# Redesigning a nanobody loop by loop against XisI

The target is XisI, from Cyanophyceae.

Target sequence: MERLEYYRECIQKLLMEYSQGKTIDGEIDIEIIFDTQRDRYLLVNLGWNEHRRIYNCILHLEIKNGQIWIQRNQTDIKIAEKLVEIGIPKQDIILGLQPVYVREDTGFGVA

Starting nanobody, with residues numbered sequentially along the chain: QVQLVESGGGLVQAGGSLRLSCAASGYTSSTLLYGWFRQAPGKEREGVAAMPDSSGATLYADSVKGRFTISRDKGKNTVYLQMDSLKPEDTATYYCAALTLGPGISLNYQWGQGTQVTVSS

Backbone model:
Amino acid sequence: MERLEYYRECIQKLLMEYSQGKTIDGEIDIEIIFDTQRDRYLLVNLGWNEHRRIYNCILHLEIKNGQIWIQRNQTDIKIAEKLVEIGIPKQDIILGLQPVYVREDTGFGVA
Amino acid sequence: QVQLVESGGGLVQAGGSLRLSCAASGYTSSTLLYGWFRQAPGKEREGVAAMPDSSGATLYADSVKGRFTISRDKGKNTVYLQMDSLKPEDTATYYCAALTLGPGISLNYQWGQGTQVTVSS
């Protein structure tokens, strides 16, 4: 219970900090989508580049069964390593963007 | 930046209790969490307990769960570590820490000077 609330707070603060470090380029924004009931945390680029629609999920974290899943990371930030630096055990961090057999060699959780 | 001063260490018999205090001063708006770490001679510094700058959440090392309690008095800007049922294995220098979050998701620890806790059998 308290561990889960700590994970939620860490995820939200990290993603908020990332979004603040990205200045608006005029027509493209970072949309912040936090669902704390289902533990889904997304950052999405959306907007227009002249005539092209921009819609891209750049970060997707979620909590499932007490573990933090990294489902998508299109940034240069090593999110899993940042979570470890905050004190989250490696076994509670799942590299969901990798197939299970790859996860066994990472030192993070397998689920 | 944040300045941290620990107090409350000392010599105690196994089974006893101590309460460590950490007075924080300076800028805290970028603080992500406060925590307690310890380092025994010949060992690496290890995390003991942590809590975010906002209230309610706590994290403990498995070796201290049920025996140690981290808390904070926001009005006094003070973080506490209540240590109960102390064991000789808890003997270490205890450090208060503040983790700050900066641009590019940079993480920076600010450390106190440390306070010695010695648990005799």

Nothing here was measured in a laboratory: the structures and the binding outcomes alike are computational predictions.

## Serine 54 to valine, leucine 101 to proline

This mutant is predicted to bind worse than the parent sequence, so neither replacement is kept. In the parent, Ser54 in CDR2 hydrogen-bonds to the target's Glu9, while Leu101 in CDR3 sits against the target's Leu14 and Glu17. The mutant's modelled placement is too uncertain to read new contacts from. One likely factor is that valine's hydrocarbon side chain cannot replace serine's hydrogen bond to Glu9, but the proline arrived at the same time and may matter as much.

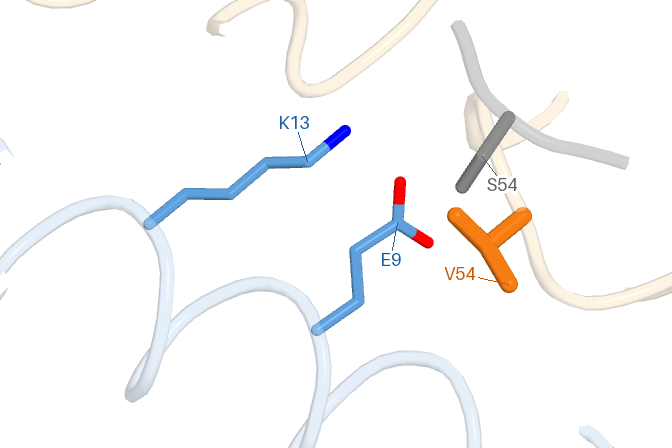
Serine 54 to valine, with the nanobody's old side chain in gray, the new one in orange, and the target's Glu9 and Lys13 in blue. In every panel, a dashed line is a polar contact in that particular model; the text counts only contacts that most of the models share.

## Proline 52 to leucine, leucine 59 to glutamate

Predicted binding is greatly improved, and both replacements carry forward into a new parent sequence. Both positions are in CDR2. Pro52 touches the target's Tyr6 and Glu9; Leu52 keeps those contacts and reaches Cys10 as well. Leu59 rests against Arg3 and Tyr6, and Glu59 stays there while adding a salt bridge to Arg3. Nearby, the nanobody's Ala50 picks up contact with Tyr6 as Leu33 loses it. An acid beside a basic arginine is a natural match, which may contribute, though the two replacements were never separated.

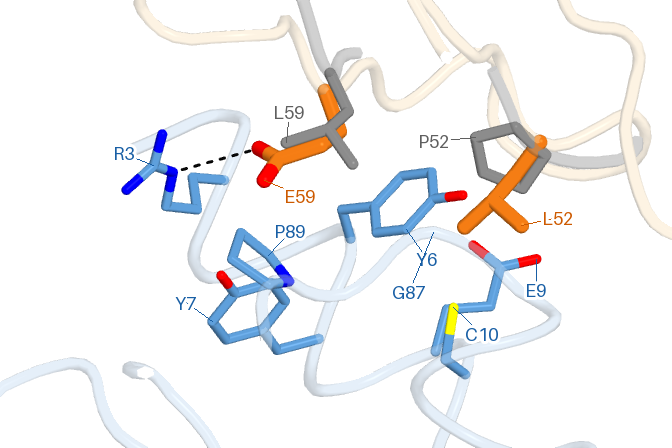
Proline 52 to leucine and leucine 59 to glutamate, beside the target's Arg3, Tyr6, Tyr7, Glu9, Cys10, Gly87 and Pro89.

## Serine 54 to threonine, alanine 57 to proline

By the model, this mutant is far less likely to bind than the parent sequence, which stays as it was. Thr54 keeps the side-chain hydrogen bond to the target's Glu9 and adds one from its own backbone. Ala57, also in CDR2, lies against Tyr6 in the parent, but Pro57 has no lasting contact with the target. The whole nanobody shifts. Tyr27 now hydrogen-bonds to Gln20, and the backbones of Ser29 and Thr31 to Lys13, while Ala50 loses Tyr6, Ser55 loses its hydrogen bond to Glu9, and Thr58 loses a backbone hydrogen bond to Glu2. Proline's rigidity may disturb the loop, but the pair was only tested together.

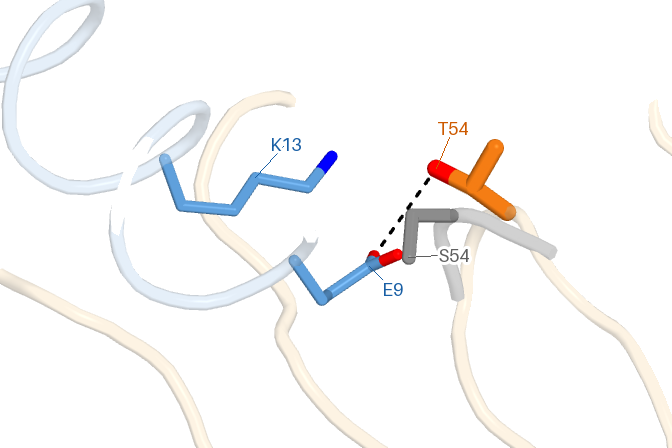
Serine 54 to threonine near the target's Glu9 and Lys13, with the old binder laid onto the new pose.

## Glutamate 59 to aspartate, serine 106 to arginine

Predicted affinity rises, and both replacements are carried forward. Asp59 does what Glu59 did: it touches the target's Arg3 and Tyr6 and keeps the salt bridge to Arg3. The backbone of neighbouring Tyr60 now also hydrogen-bonds to Arg3. In CDR3, Ser106 has only a marginal contact with the target's Lys82, and Arg106 has no steady one. Since aspartate carries the same charge as glutamate, it is no surprise that the salt bridge survives. The contacts do not show which replacement brings the gain.

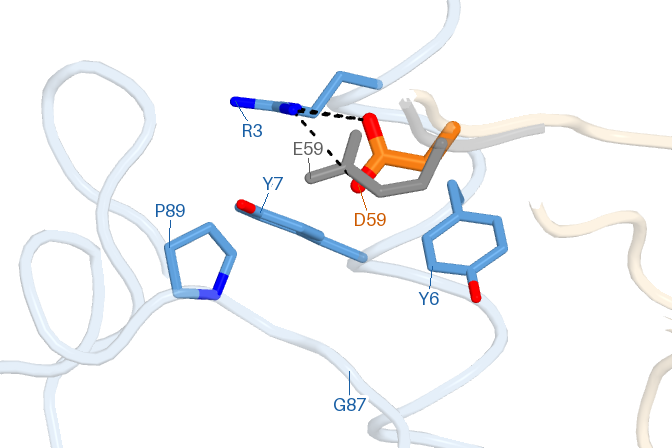
Glutamate 59 to aspartate, beside the target's Arg3, Tyr6, Tyr7, Gly87 and Pro89.

## Leucine 99 to tyrosine, isoleucine 105 to tryptophan

Here predicted binding is sharply reduced, and the parent sequence stands. Both residues are in CDR3. Leu99 rests on the target's Ile86; Tyr99 leaves it for a faint contact with Tyr6. Ile105 touches Leu14, Tyr18, Ile77 and Lys82, and its backbone hydrogen-bonds to Lys82. Trp105 touches all four plus Glu17 and Ile79, but the backbone hydrogen bond is gone. The nanobody also shifts, with Ala50 losing Tyr6, Ser55 losing its hydrogen bond to Glu9, and Asp59 losing touch with Arg3. Two bulkier aromatic side chains may simply be too large for the parent's placement.

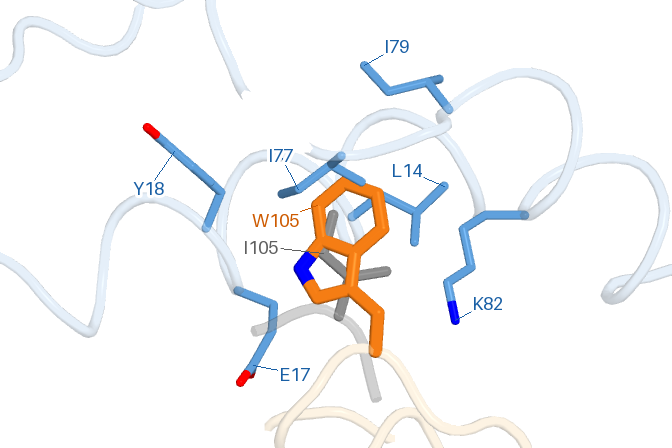
Isoleucine 105 to tryptophan, among the target's Leu14, Glu17, Tyr18, Ile77, Ile79 and Lys82.

## Glycine 56 to isoleucine, leucine 101 to tyrosine

The mutant is predicted to bind far worse, and the parent sequence is retained. Gly56 in CDR2 has just a slight contact with the target's Glu2. Leu101 now lies against Lys13, Leu14 and Glu17. In the mutant the nanobody adopts a different pose altogether: Ile56 rests on Glu85, and Tyr101 has no steady contact with the target. Replacing glycine, which has no side chain, with bulky isoleucine could force such a move, but so could the change at 101.

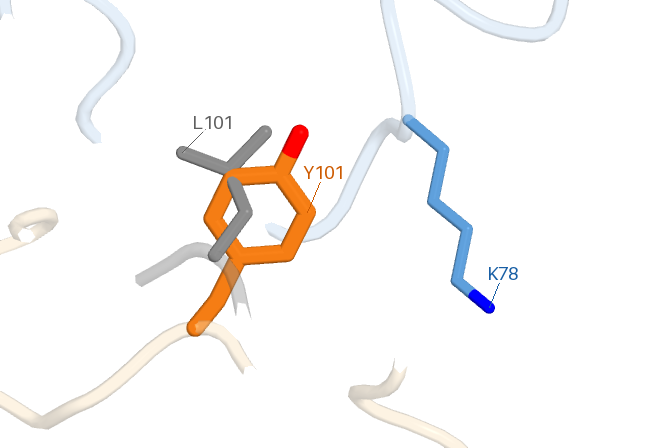
Leucine 101 to tyrosine, with the target's Lys78 drawn and the old binder laid onto the new pose.

## Threonine 58 to aspartate, leucine 107 to threonine

Predicted affinity falls a long way, so nothing changes in the parent sequence. Thr58 in CDR2 hydrogen-bonds to the target's Glu2; Asp58 has instead a hydrogen bond between its backbone and that of Met1. In CDR3, Leu107 spans Lys82, Glu85 and Ile86, whereas Thr107 keeps only Ile86. The nanobody shifts, again costing Ala50 its contact with Tyr6 and Ser55 its hydrogen bond to Glu9. Placing a negative aspartate near the negative Glu2 is probably unfavourable, though the smaller, more polar residue at 107 may be equally to blame.

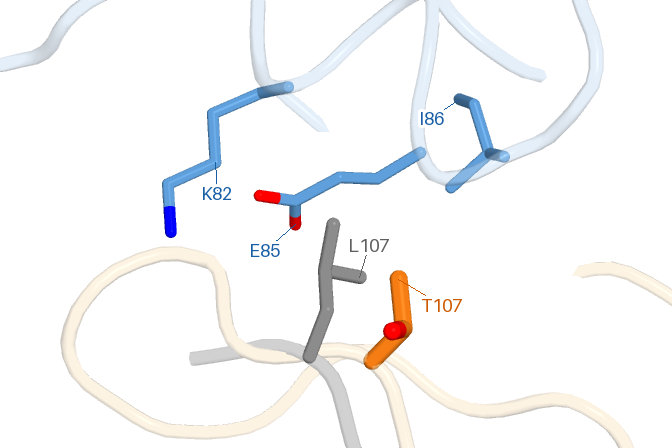
Leucine 107 to threonine, beside the target's Lys82, Glu85 and Ile86.

## Leucine 32 to phenylalanine, aspartate 59 to serine

This pair is predicted to impair binding, plainly but not drastically, and is not adopted. Leu32 in CDR1 sits on the target's Lys13 and Ile86, and Phe32 keeps both while adding Cys10. At position 59, serine still touches Tyr6 but loses Arg3, salt bridge included, and the backbone hydrogen bond from Tyr60 to Arg3 goes too. Serine has no charge to offer Arg3, which may outweigh the extra contact made by phenylalanine.

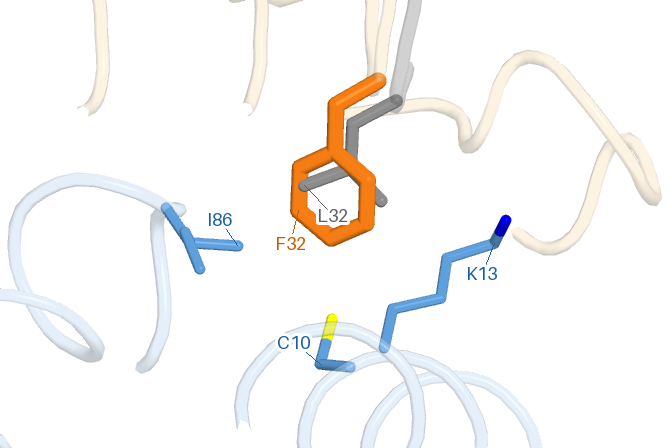
Leucine 32 to phenylalanine, beside the target's Cys10, Lys13 and Ile86.

## Leucine 32 to valine, tyrosine 109 to histidine

By the model, this mutant is much less likely to bind, and the parent sequence continues unchanged. The shorter Val32 still meets the target's Lys13 but no longer Ile86. At the end of CDR3, the side chain of Tyr109 hydrogen-bonds to the backbone of Glu85, and His109 makes no steady contact at all. Both replacements therefore lose something, and the loss of the Glu85 hydrogen bond may be the heavier cost.

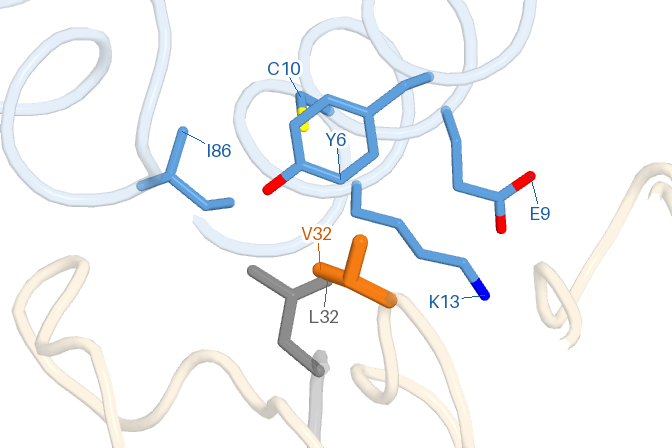
Leucine 32 to valine, with the target's Tyr6, Glu9, Cys10, Lys13 and Ile86.

## Leucine 52 to alanine, tyrosine 109 to arginine

Predicted binding is again strongly reduced, and the parent sequence holds. Ala52 still touches the target's Tyr6 but not Glu9, while Arg109, like histidine before it, fails to keep the hydrogen bond to the backbone of Glu85. There are compensations: Leu33 reaches Tyr6, and Asp53 forms a salt bridge with Lys13 and a backbone hydrogen bond to Glu9. Against that, Asp59 and Tyr60 lose their contacts with Arg3. Alanine's small side chain probably covers too little of the surface, though the change at 109 clouds the picture.

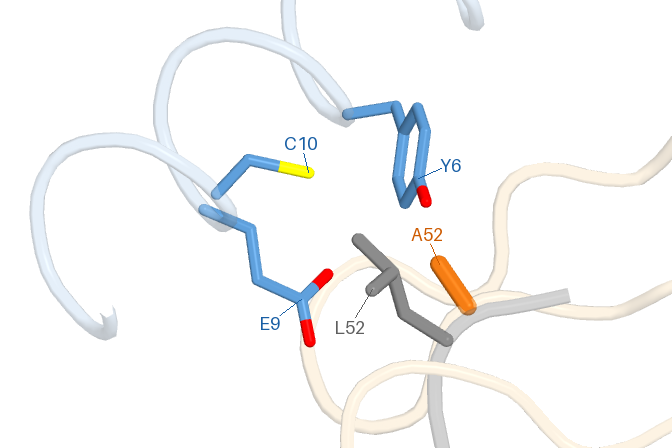
Leucine 52 to alanine, beside the target's Tyr6, Glu9 and Cys10.

## Alanine 57 to valine, leucine 101 to tyrosine

The prediction is for far worse binding, and neither replacement is kept. Ala57 has only light contact with the target's Glu2 and Tyr6; Val57 rests on Glu5. Tyr101 holds on to Lys13, Leu14 and Glu17 and even adds Ile86. Yet the nanobody shifts: Ser30 gains a hydrogen bond to Glu17, while Ala50 loses Tyr6, Ser55 loses its hydrogen bond to Glu9, and Asp59 loses contact with Arg3. The added bulk may push CDR2 out of place, since the local contacts alone do not explain the drop.

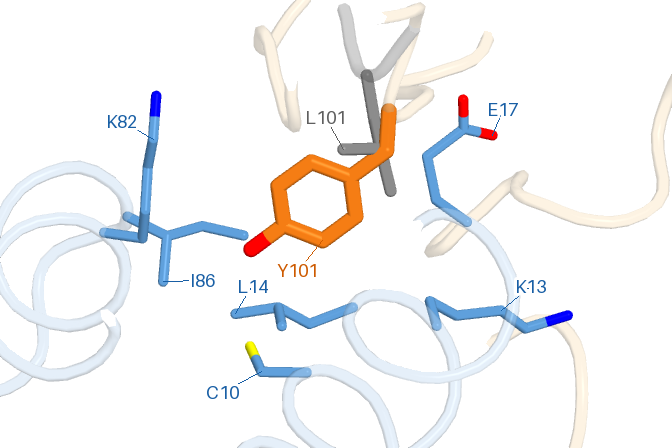
Leucine 101 to tyrosine, among the target's Cys10, Lys13, Leu14, Glu17, Lys82 and Ile86.

## Leucine 52 to valine, aspartate 59 to tryptophan

This mutant is predicted to bind much worse, leaving the parent sequence in place. Val52 touches the same target residues as Leu52, Tyr6 and Glu9. Trp59 remains against Arg3 and Tyr6 but has no salt bridge. Leu33 gains Tyr6 and Ala57 gains Glu5, while Ser54 and Ser55 both lose their hydrogen bonds to Glu9. Tryptophan's size may disturb the neighbouring serines, though valine at 52 could also play a part.

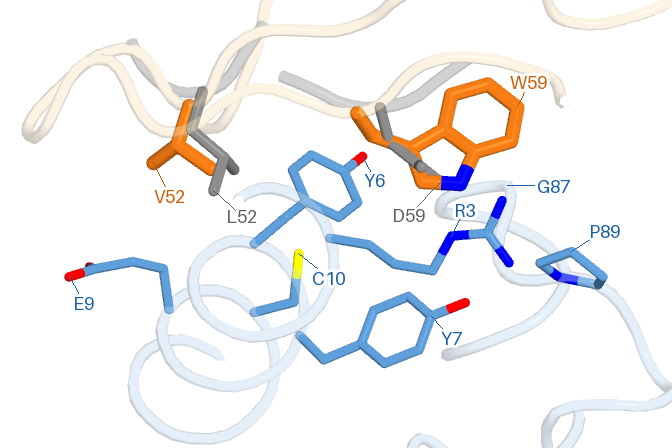
Leucine 52 to valine and aspartate 59 to tryptophan, beside the target's Arg3, Tyr6, Tyr7, Glu9, Cys10, Gly87 and Pro89.

## Leucine 52 to asparagine, leucine 107 to tyrosine

Predicted affinity drops heavily, and the parent sequence is unchanged. Leu52 covers the target's Tyr6 and Glu9, and Leu107 covers Lys82, Glu85 and Ile86. No trustworthy placement emerges for the mutant, so its contacts cannot be compared. Polar asparagine is a poor substitute for a greasy leucine, which may be part of the reason.

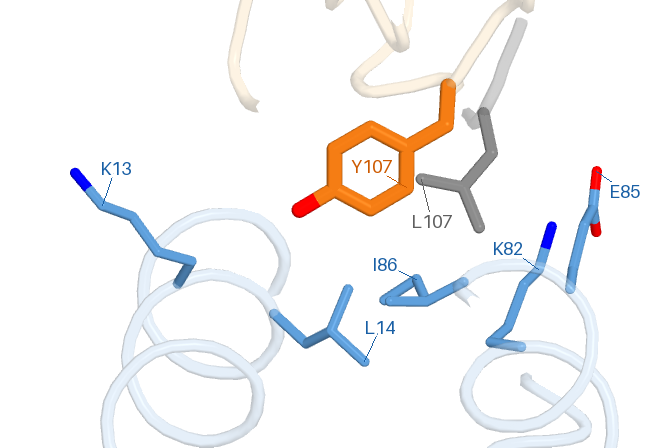
Leucine 107 to tyrosine, near the target's Lys13, Leu14, Lys82, Glu85 and Ile86, with the variant laid onto the earlier design's pose.

## Aspartate 59 to leucine, isoleucine 105 to valine

Binding is predicted to improve, and both replacements join the parent sequence. Leu59 gives up the salt bridge to the target's Arg3, and Tyr60 its backbone hydrogen bond there, but Leu59 still touches Arg3 and Tyr6 and now reaches Tyr7. Val105 exchanges Leu14 for Glu17, stays on Tyr18, Ile77 and Lys82, and keeps its backbone hydrogen bond to Lys82. Ala57 also gains Glu5. Broader nonpolar contact at 59 may make up for the lost charge pairing, but the share owed to valine is unknown.

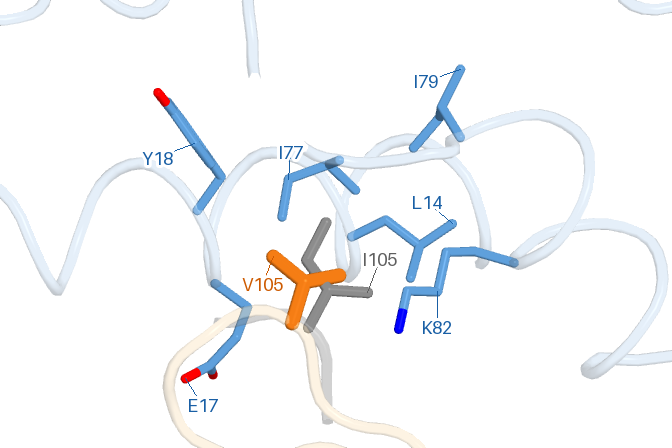
Isoleucine 105 to valine, among the target's Leu14, Glu17, Tyr18, Ile77, Ile79 and Lys82.

## Threonine 58 to phenylalanine, leucine 101 to asparagine

The model rates this mutant far less likely to bind, so it is set aside. In the new parent, Thr58 has slight contact with the target's Met1, Glu2 and Tyr6, and Leu101 sits on Lys13, Leu14 and Glu17. The mutant's pose is too unsure to interpret. Asparagine is more polar than leucine and so probably suits Leu14 less well, but large Phe58 may contribute too.

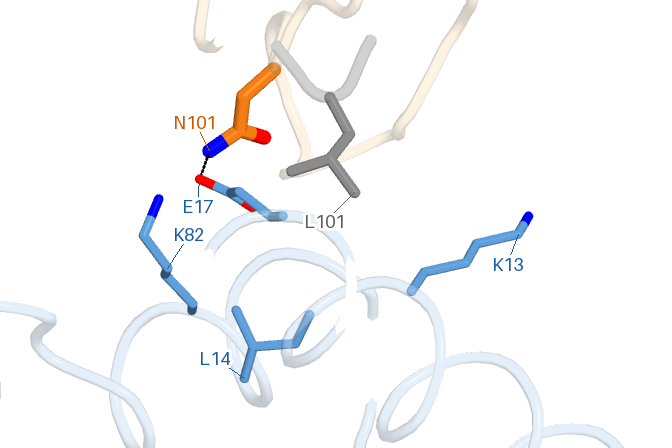
Leucine 101 to asparagine, beside the target's Lys13, Leu14, Glu17 and Lys82.

## Alanine 57 to tyrosine, leucine 101 to glutamine

Predicted binding is much reduced, and the parent sequence stays. Ala57 nestles against the target's Glu5 and Tyr6, with Leu101 on Lys13, Leu14 and Glu17 as before. Once more the model offers no reliable pose. Tyrosine is far larger than alanine and may not fit where Ala57 sits, although polar glutamine at 101 is an equally plausible culprit.

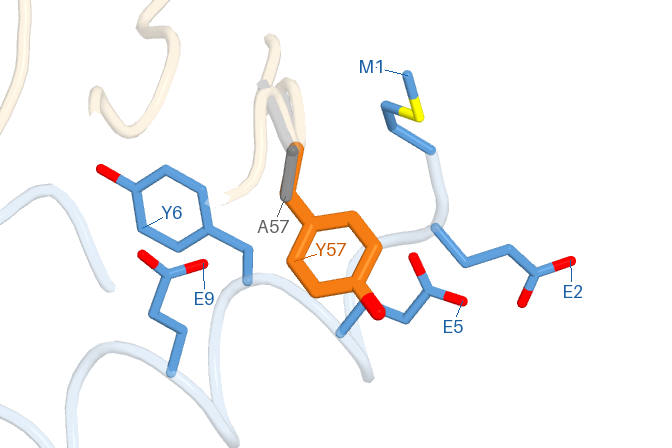
Alanine 57 to tyrosine, near the target's Met1, Glu2, Glu5, Tyr6 and Glu9, with the variant laid onto the earlier design's pose.

## The final design

The best design is the parent sequence left by aspartate 59 to leucine and isoleucine 105 to valine. It is predicted to bind far better than the starting nanobody, from which it differs by Leu52, Val105 and Arg106; position 59 has returned to its original leucine.

Final sequence: QVQLVESGGGLVQAGGSLRLSCAASGYTSSTLLYGWFRQAPGKEREGVAAMLDSSGATLYADSVKGRFTISRDKGKNTVYLQMDSLKPEDTATYYCAALTLGPGVRLNYQWGQGTQVTVSS

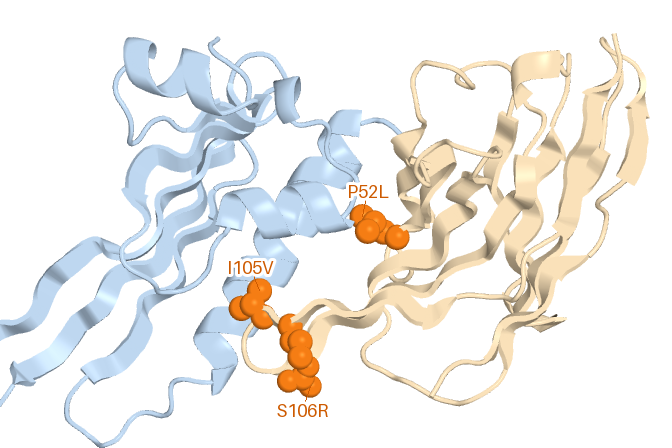
The whole final complex, with the target in pale blue, the binder in pale orange, and the side chains that differ from the start as orange spheres.

## What this target wants from a binder

The predictions favor a largely nonpolar nanobody surface with a few well-placed hydrogen bonds. Because the replacements came in pairs, every lesson about a single position is tentative.

In CDR2, leucine at 52 looks best suited to Tyr6, Glu9 and Cys10; valine, alanine and asparagine all appeared in weaker mutants. Position 59 accepts leucine or an acid beside Arg3 and Tyr6, while serine and tryptophan fared worse. Small alanine at 57 is favored over proline, valine or tyrosine. Ser54 and Thr58 are also best left alone on present evidence, and Ser55 is worth protecting for its hydrogen bond to Glu9.

In CDR3, leucine at 101 is the most consistent preference: proline, tyrosine, asparagine and glutamine all came with losses. Leucines at 99 and 107 suit the surface around Ile86, and a compact branched residue at 105 seems preferable to tryptophan. Tyr109 should keep its hydrogen bond to the backbone of Glu85. Arg106 makes no steady contact, so its value remains unexplained. In CDR1, Leu32 is favored over valine or phenylalanine.

What to avoid, by these predictions, is extra bulk in CDR2, polar replacements for the buried leucines, and any change that shifts the whole nanobody. New contacts did not rescue the mutants that moved.